# Nanobody design against Ribonuclease VapC

The target was Ribonuclease VapC from Bacteroidia, possibly a single domain of it.

Target sequence: MAQGLIIVDSCVFIKAFRKDTQARNDLKNIEGRTAYSIITQLELLIGANTKTKKEAITEIFESYYGIPVNAEISKKAVQIMQTYISGQQVLSVPDCLIAATALVTGFPLLTYNTKDFNFIRGLQLFNQKDNKKK

Starting nanobody, numbered sequentially along the chain: QVQLVQSGGGLVQAGGSLRLSCAASVRSASLKSMGWYRQAPGKQRELVADIINEDIILYADSGKGRFTISRDNAKNTVYLQMNRLKPEDTAVYYCHALVEGDKPVYAWGQGTQVTVSS

Predicted structure:
Amino acid sequence: MAQGLIIVDSCVFIKAFRKDTQARNDLKNIEGRTAYSIITQLELLIGANTKTKKEAITEIFESYYGIPVNAEISKKAVQIMQTYISGQQVLSVPDCLIAATALVTGFPLLTYNTKDFNFIRGLQLFNQKDNKKK
Amino acid sequence: QVQLVQSGGGLVQAGGSLRLSCAASVRSASLKSMGWYRQAPGKQRELVADIINEDIILYADSGKGRFTISRDNAKNTVYLQMNRLKPEDTAVYYCHALVEGDKPVYAWGQGTQVTVSS
């Protein structure tokens, strides 16, 4: 039946932009439900080395639901970093902000780097196997 | 358990306006979001507008500039003001809420018909 939005991590978009078949299929399977953190858009723009690539990224993301970093997401990101930063875990600033976005919105996160997120309490990871293809 | 009760639909001529309301019967502030989806005949249910954590507001392109979502937190009520209605807006409109908990759960209203005649 109707389902909420799914926050898509940078790695999924990067692979889809590089024409990876599974990443493109994963995005197609959730058509109409794709959300992204503004951090993800910034990460893709950093990797775009031509005006043509930058324009393509901008055009693609106009069709998705962009979620800004507001005060609540900012505060949550600090809390996540304070809770989970350790000598053994590496939690990048972009990943922290993306996780905070998922926690604040309640939307599940689609990522191929599940080990980077699965320790964060309350964060829901989207499982493509649970998503019916028909 | 959360119950969502909708009101405000009906028949309107193109160019007209309607306001939809949806009240949540919940004692605690456990709703992460409230918003609206719609389903036209032969189409999948699609997002119309959503308010998440009071200050993240999302609009589908189809209603952007014509529809305004608002929320009265004291009443746990969400509203959708629909202006300059088109026949393409004809659909069943469903209120939804995302309920906070161990696993997020979506609650849905009963649906209300909006019919826009030319």

All structures and binding outcomes here came from computation, and none was measured.

## 1. Leucine in place of Ile52

The starting design had no reliable pose on the target, so Ile52, in the binder's CDR2, had no known partners. Leucine here was predicted to hurt binding. The pose remained uncertain, leaving no contacts to explain the result, and isoleucine stayed.

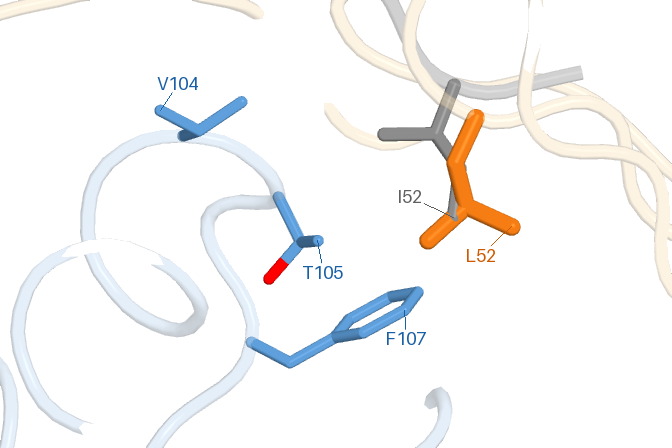
Leucine (orange) in place of binder Ile52 (gray), with target residues Val104, Thr105 and Phe107 (blue). Each close-up shows one of several predicted models, with close polar atoms joined by dashes; the text follows the consensus of the predictions, so the two can differ.

## 2. Threonine in place of Ile56

Ile56, also in CDR2, likewise had no assignable contacts. Threonine in its place destabilized the modelled complex and was dropped. It offers less hydrophobic surface, but without a dependable pose the cause was unclear.

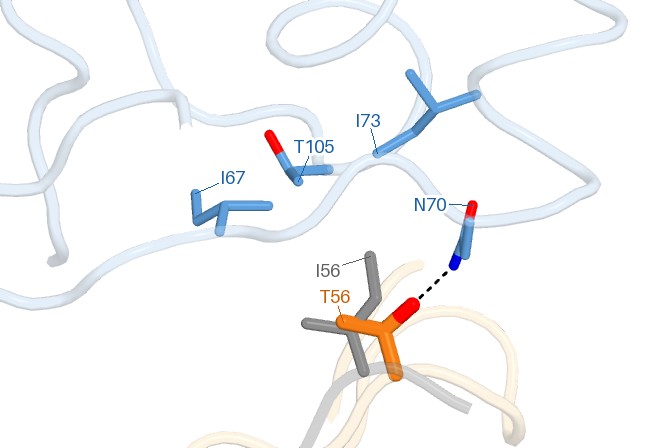
Threonine in place of binder Ile56, with target Ile67, Asn70, Ile73 and Thr105.

## 3. Methionine in place of Leu58

The partners of CDR2's Leu58 were also unknown. With methionine there, the complex was predicted to form less readily. The binder still had no settled position from which to read a reason, and leucine was retained.

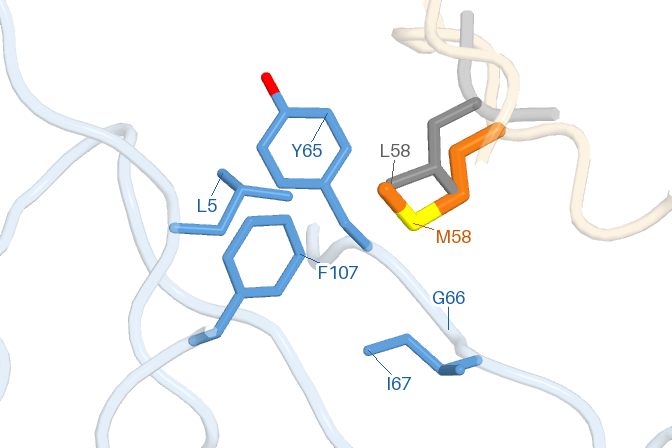
Methionine in place of binder Leu58, with target Leu5, Tyr65, Ile67 and Phe107.

## 4. Isoleucine in place of Pro104

Pro104, in CDR3, had no established contacts either. In the prediction, isoleucine here seemed to help binding, and this variant became the best design so far.

A credible pose emerged, with Ile104 resting against the target's Gly106. Glycine leaves its backbone exposed for a branched side chain to cover, and removing proline's ring may also have let the loop settle.

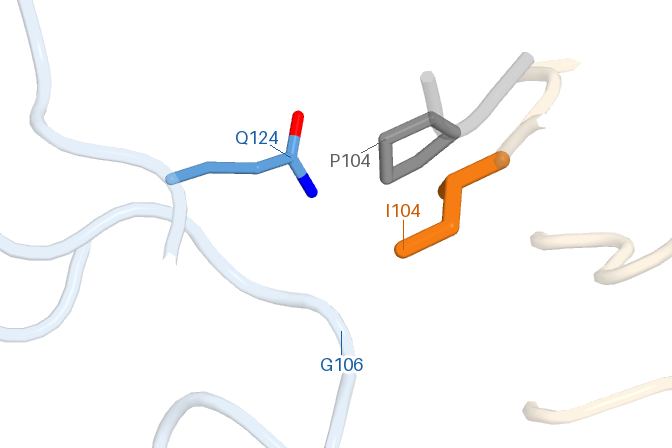
Isoleucine in place of binder Pro104, with target Gly106 and Gln124.

## 5. Valine in place of Tyr59

Tyr59, in CDR2, only grazed the target's Tyr65. Valine was predicted to be neutral for binding and was not adopted. It made the same glancing contact, although binder Trp108 lost its packing against target Gln3. The aromatic ring apparently contributed little.

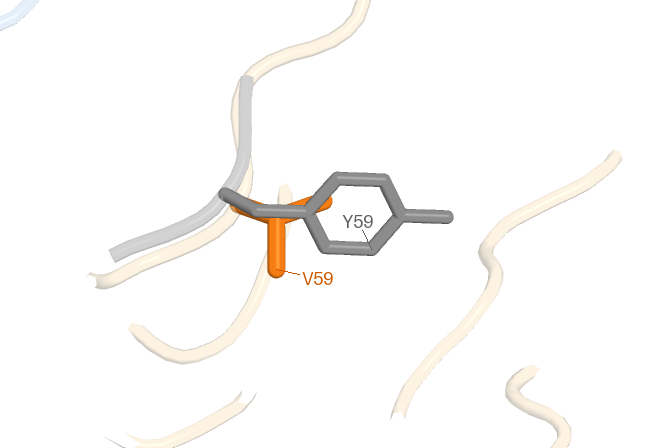
Valine in place of binder Tyr59, with no target residue near enough to draw.

## 6. Lysine in place of Tyr106

The binder's Tyr106, in CDR3, brushed the target's Pro108. With lysine introduced, predicted affinity fell sharply, and tyrosine stayed. The pose became unreliable, perhaps because a long, charged side chain was hard to accommodate there.

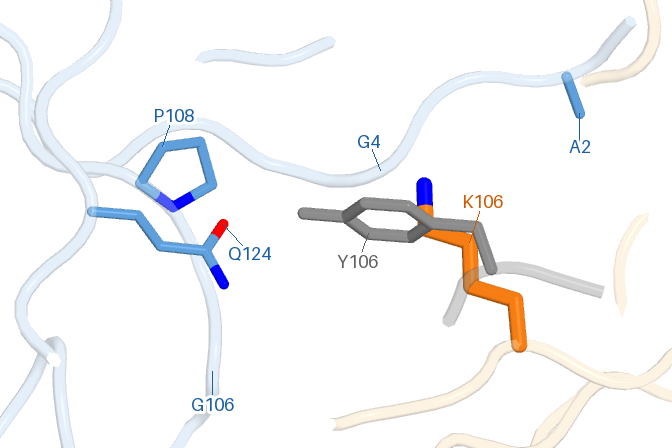
Lysine in place of binder Tyr106, with target Ala2, Gly4, Gly106, Pro108 and Gln124.

## 7. Glutamine in place of Ile52

In the best design so far, Ile52 lay against the target's Thr105 and Phe107. Glutamine was predicted to hurt binding badly and was rejected. No clear pose survived. A polar amide probably suited this hydrophobic patch poorly, and since leucine had also fallen short, isoleucine's shape may have mattered too.

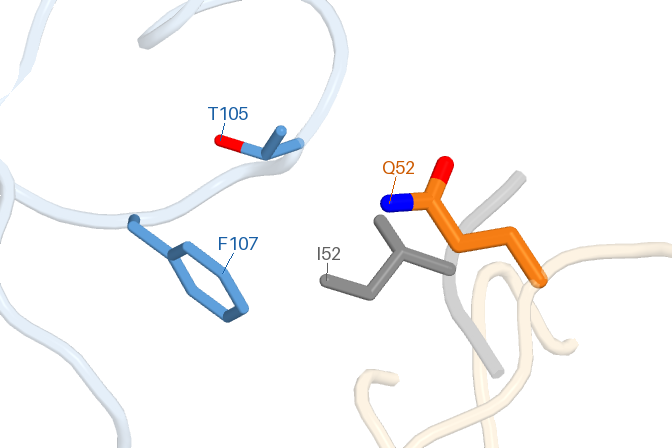
Glutamine in place of binder Ile52, laid onto the earlier design's pose, with target Thr105 and Phe107.

## 8. Valine in place of Tyr106

This variant replaced Tyr106, with its faint contact to target Pro108, by valine. The modelled complex was greatly destabilized, so tyrosine remained. As with lysine, the pose was lost, suggesting that a smaller, uncharged side chain was not enough.

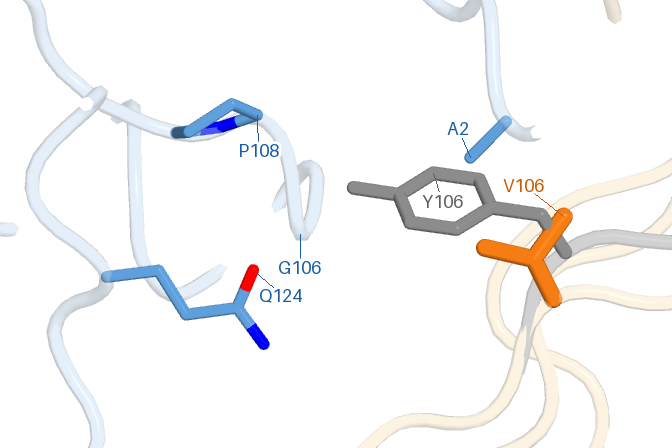
Valine in place of binder Tyr106, with target Ala2, Gly106, Pro108 and Gln124.

## 9. Asparagine in place of Tyr106

Here asparagine replaced the same tyrosine at the edge of target Pro108. The complex was predicted to form far more readily, making this the best design so far.

Asn106 hydrogen-bonded to the target's Gln3 and the backbone of Ala2 and Gly4, while packing against Ala2 and Gln3. The binder's framework Tyr37 gained packing on target Gly4 and Arg33 and a hydrogen bond to the Leu5 backbone. Binder Leu58 and Trp108 lost their packing on target Tyr65 and Gln3, respectively.

A short, neutral amide probably suited the exposed backbone of the target's N-terminus. Valine could not offer such hydrogen bonds, and lysine was likely too long.

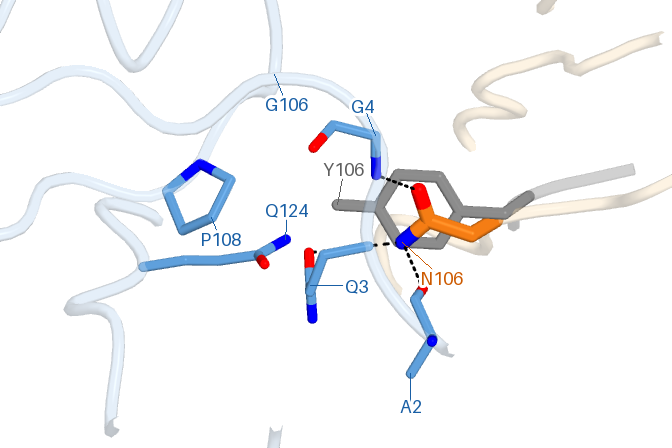
Asparagine in place of binder Tyr106, with target Ala2, Gln3, Gly4 and Pro108.

## 10. Glutamine in place of Ile52, alongside Asn106

Ile52 still sat against target Thr105 and Phe107 when glutamine was tried in this new background. It seemed very damaging to predicted binding and was discarded. The pose again became uncertain, so the new N-terminal contacts apparently could not make up for disturbing this patch.

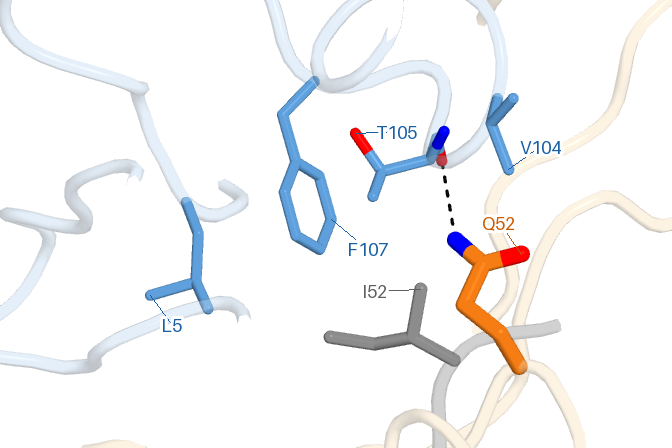
Glutamine in place of binder Ile52, with target Leu5, Val104, Thr105 and Phe107.

## 11. Tyrosine in place of Lys103

Lys103, in CDR3, had no lasting contact with the target. Tyrosine was computed to be neutral for binding and was not kept. It found no steady partner either, which probably explained the indifference. Elsewhere, binder Arg45 lost its packing against target Met1.

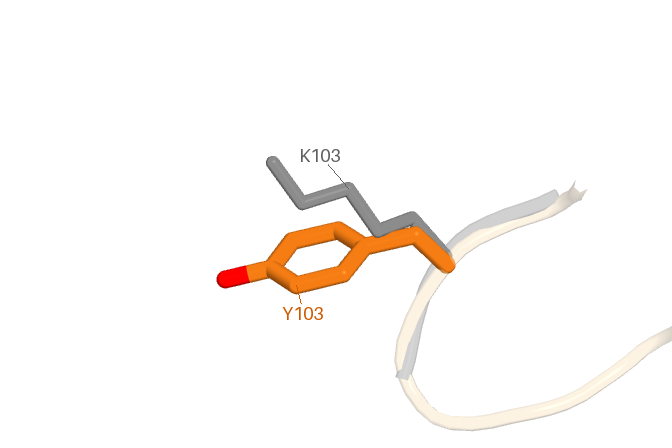
Tyrosine in place of binder Lys103, with no target residue near enough to draw.

## 12. Tyrosine in place of Asp55

Asp55, in CDR2, formed a hydrogen bond with the target's Asn70. With tyrosine introduced, expected affinity dropped steeply, and aspartate stayed. The variant had no trustworthy pose. The bulky ring likely could not reproduce the close polar pairing of a short carboxylate.

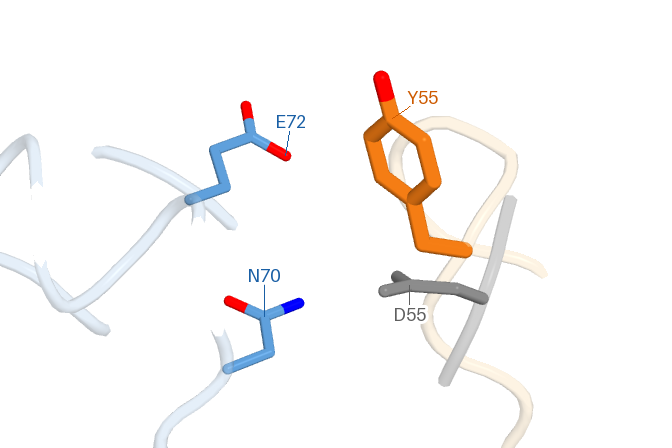
Tyrosine in place of binder Asp55, with target Asn70 and Glu72.

## 13. Leucine in place of Asn53

Asn53, in CDR2, hydrogen-bonded to the target's Glu72 and leaned on its Val104. Leucine was predicted to weaken binding and was set aside. It preserved the packing but lost the hydrogen bond. The two side chains are similar in size, so the cost probably came from leaving the glutamate without this donor.

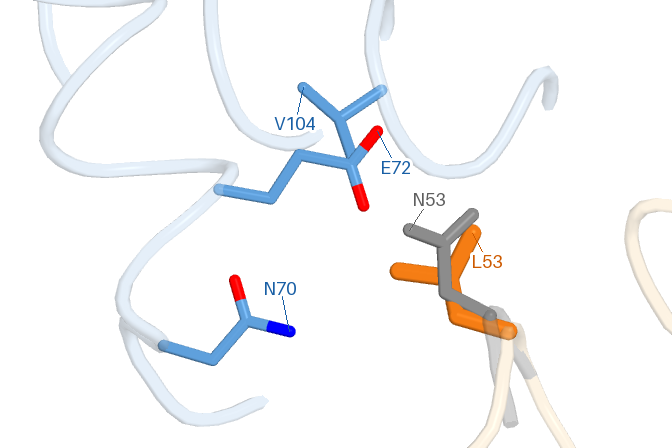
Leucine in place of binder Asn53, with target Asn70, Glu72 and Val104.

## 14. Threonine in place of Leu98

Leu98, in CDR3, packed against the target's Gly106 and Phe107. Threonine stabilized the predicted complex, and the variant became the best design so far.

Thr98 kept that packing and added a hydrogen bond to the backbone of target Thr105. Its methyl and hydroxyl groups probably suited a spot where hydrophobic surface adjoined exposed backbone.

Other contacts shifted too. Binder Lys32 moved its hydrogen bond from the backbone of target Val104 to that of Leu103 and stopped packing on Gly106. Binder Ser33 met target Phe107, and binder His96 bonded to the target's Gly4 backbone, while Asn106 lost its hydrogen bond to target Gln3.

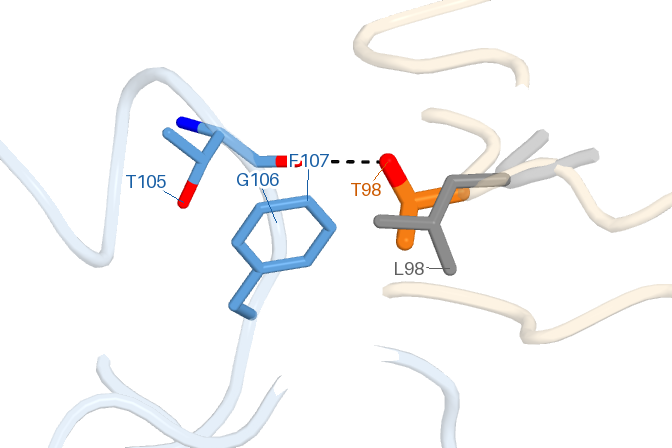
Threonine in place of binder Leu98, with target Thr105, Gly106 and Phe107.

## 15. Glycine in place of His96

His96, in CDR3, now covered the target's Gly4 and hydrogen-bonded to its backbone. With glycine there, the complex was predicted to form much less readily, so histidine remained. No firm pose was found. Glycine removed the side chain and may also have loosened the base of the loop.

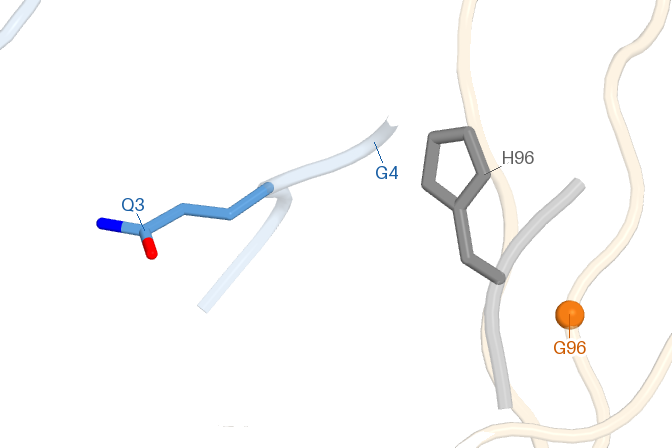
Glycine in place of binder His96, with target Gln3 and Gly4.

## 16. Serine in place of Ala29

Ala29, in CDR1, made no consistent contact with the target. Serine seemed not to matter for predicted binding and was not carried forward. Its hydroxyl found no steady partner on the target. Binder Trp108 gained a hydrogen bond to the target's Met1 backbone, without evident benefit.

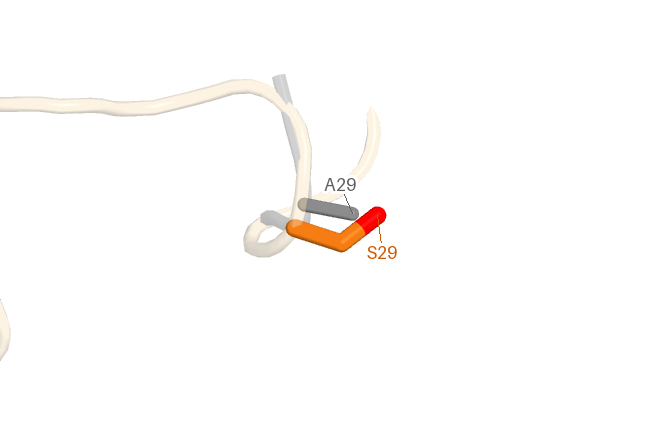
Serine in place of binder Ala29, with no target residue near enough to draw.

## 17. Serine in place of Asn106

By now, Asn106 mainly packed against the target's Gln3. Serine was predicted to be neutral for binding, and asparagine was retained. Ser106 hydrogen-bonded to the backbone of target Ala2 instead. Together with the tyrosine, lysine and valine results, this suggested a preference for small, uncharged polar side chains.

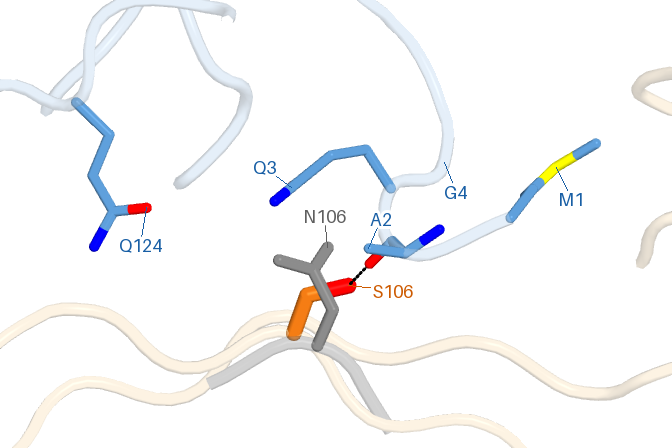
Serine in place of binder Asn106, with target Met1, Ala2, Gln3 and Gly4.

## 18. Asparagine in place of Asp50

Asp50, in CDR2, lightly touched the target's Leu5 and Phe107. With asparagine introduced, computed affinity held steady, and aspartate stayed. The light contacts persisted, and binder Trp108 picked up a hydrogen bond to the target's Met1 backbone. The negative charge appeared dispensable.

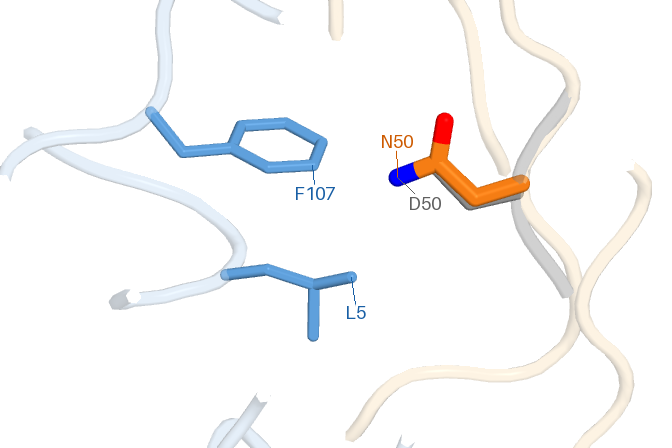
Asparagine in place of binder Asp50, with target Leu5 and Phe107.

## What this target wants from a binder

The best design overall carried isoleucine in place of Pro104, asparagine in place of Tyr106 and threonine in place of Leu98. It had a confidently modelled interface and was predicted to bind far better than the start.

Final sequence: QVQLVQSGGGLVQAGGSLRLSCAASVRSASLKSMGWYRQAPGKQRELVADIINEDIILYADSGKGRFTISRDNAKNTVYLQMNRLKPEDTAVYYCHATVEGDKIVNAWGQGTQVTVSS

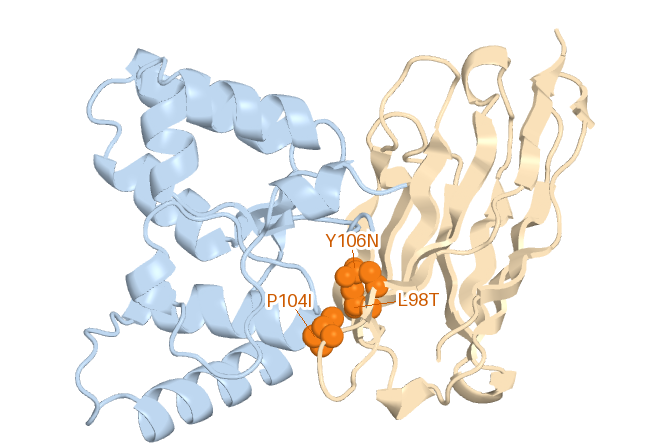
The final complex, with the target in pale blue, the binder in pale orange and the side chains that differ from the start as orange spheres.

Along the target's loop of Gly106 and Phe107 and the adjoining Thr105, the predictions favored branched side chains. Binder Ile52 and Ile104 supplied hydrophobic packing, while Thr98 combined packing with a hydrogen bond to the backbone. Ile104 also reached target Gln124, both by packing and through its own backbone.

At the target's N-terminus, they favored histidine at binder position 96 and a small polar residue, asparagine or serine, at 106. Facing target Glu72 and Asn70, they favored short hydrogen-bonding partners, binder Asn53 and Asp55, with Ile56 packing on target Pro68 and Asn70.

The framework contributed as well, though these positions were never varied. Binder Tyr37 and Trp108 lay against the target's N-terminal stretch, and binder Leu47 against target Leu5 and Tyr65.

The predictions argued against glutamine at binder position 52, tyrosine at 55, glycine at 96, and tyrosine, lysine or valine at 106, and less strongly against leucine at 53. Leucine at 52, threonine at 56 and methionine at 58 were also disfavored, though judged before any reliable pose existed. Positions 29, 50, 59 and 103, with little or no target contact, tolerated the replacements tried.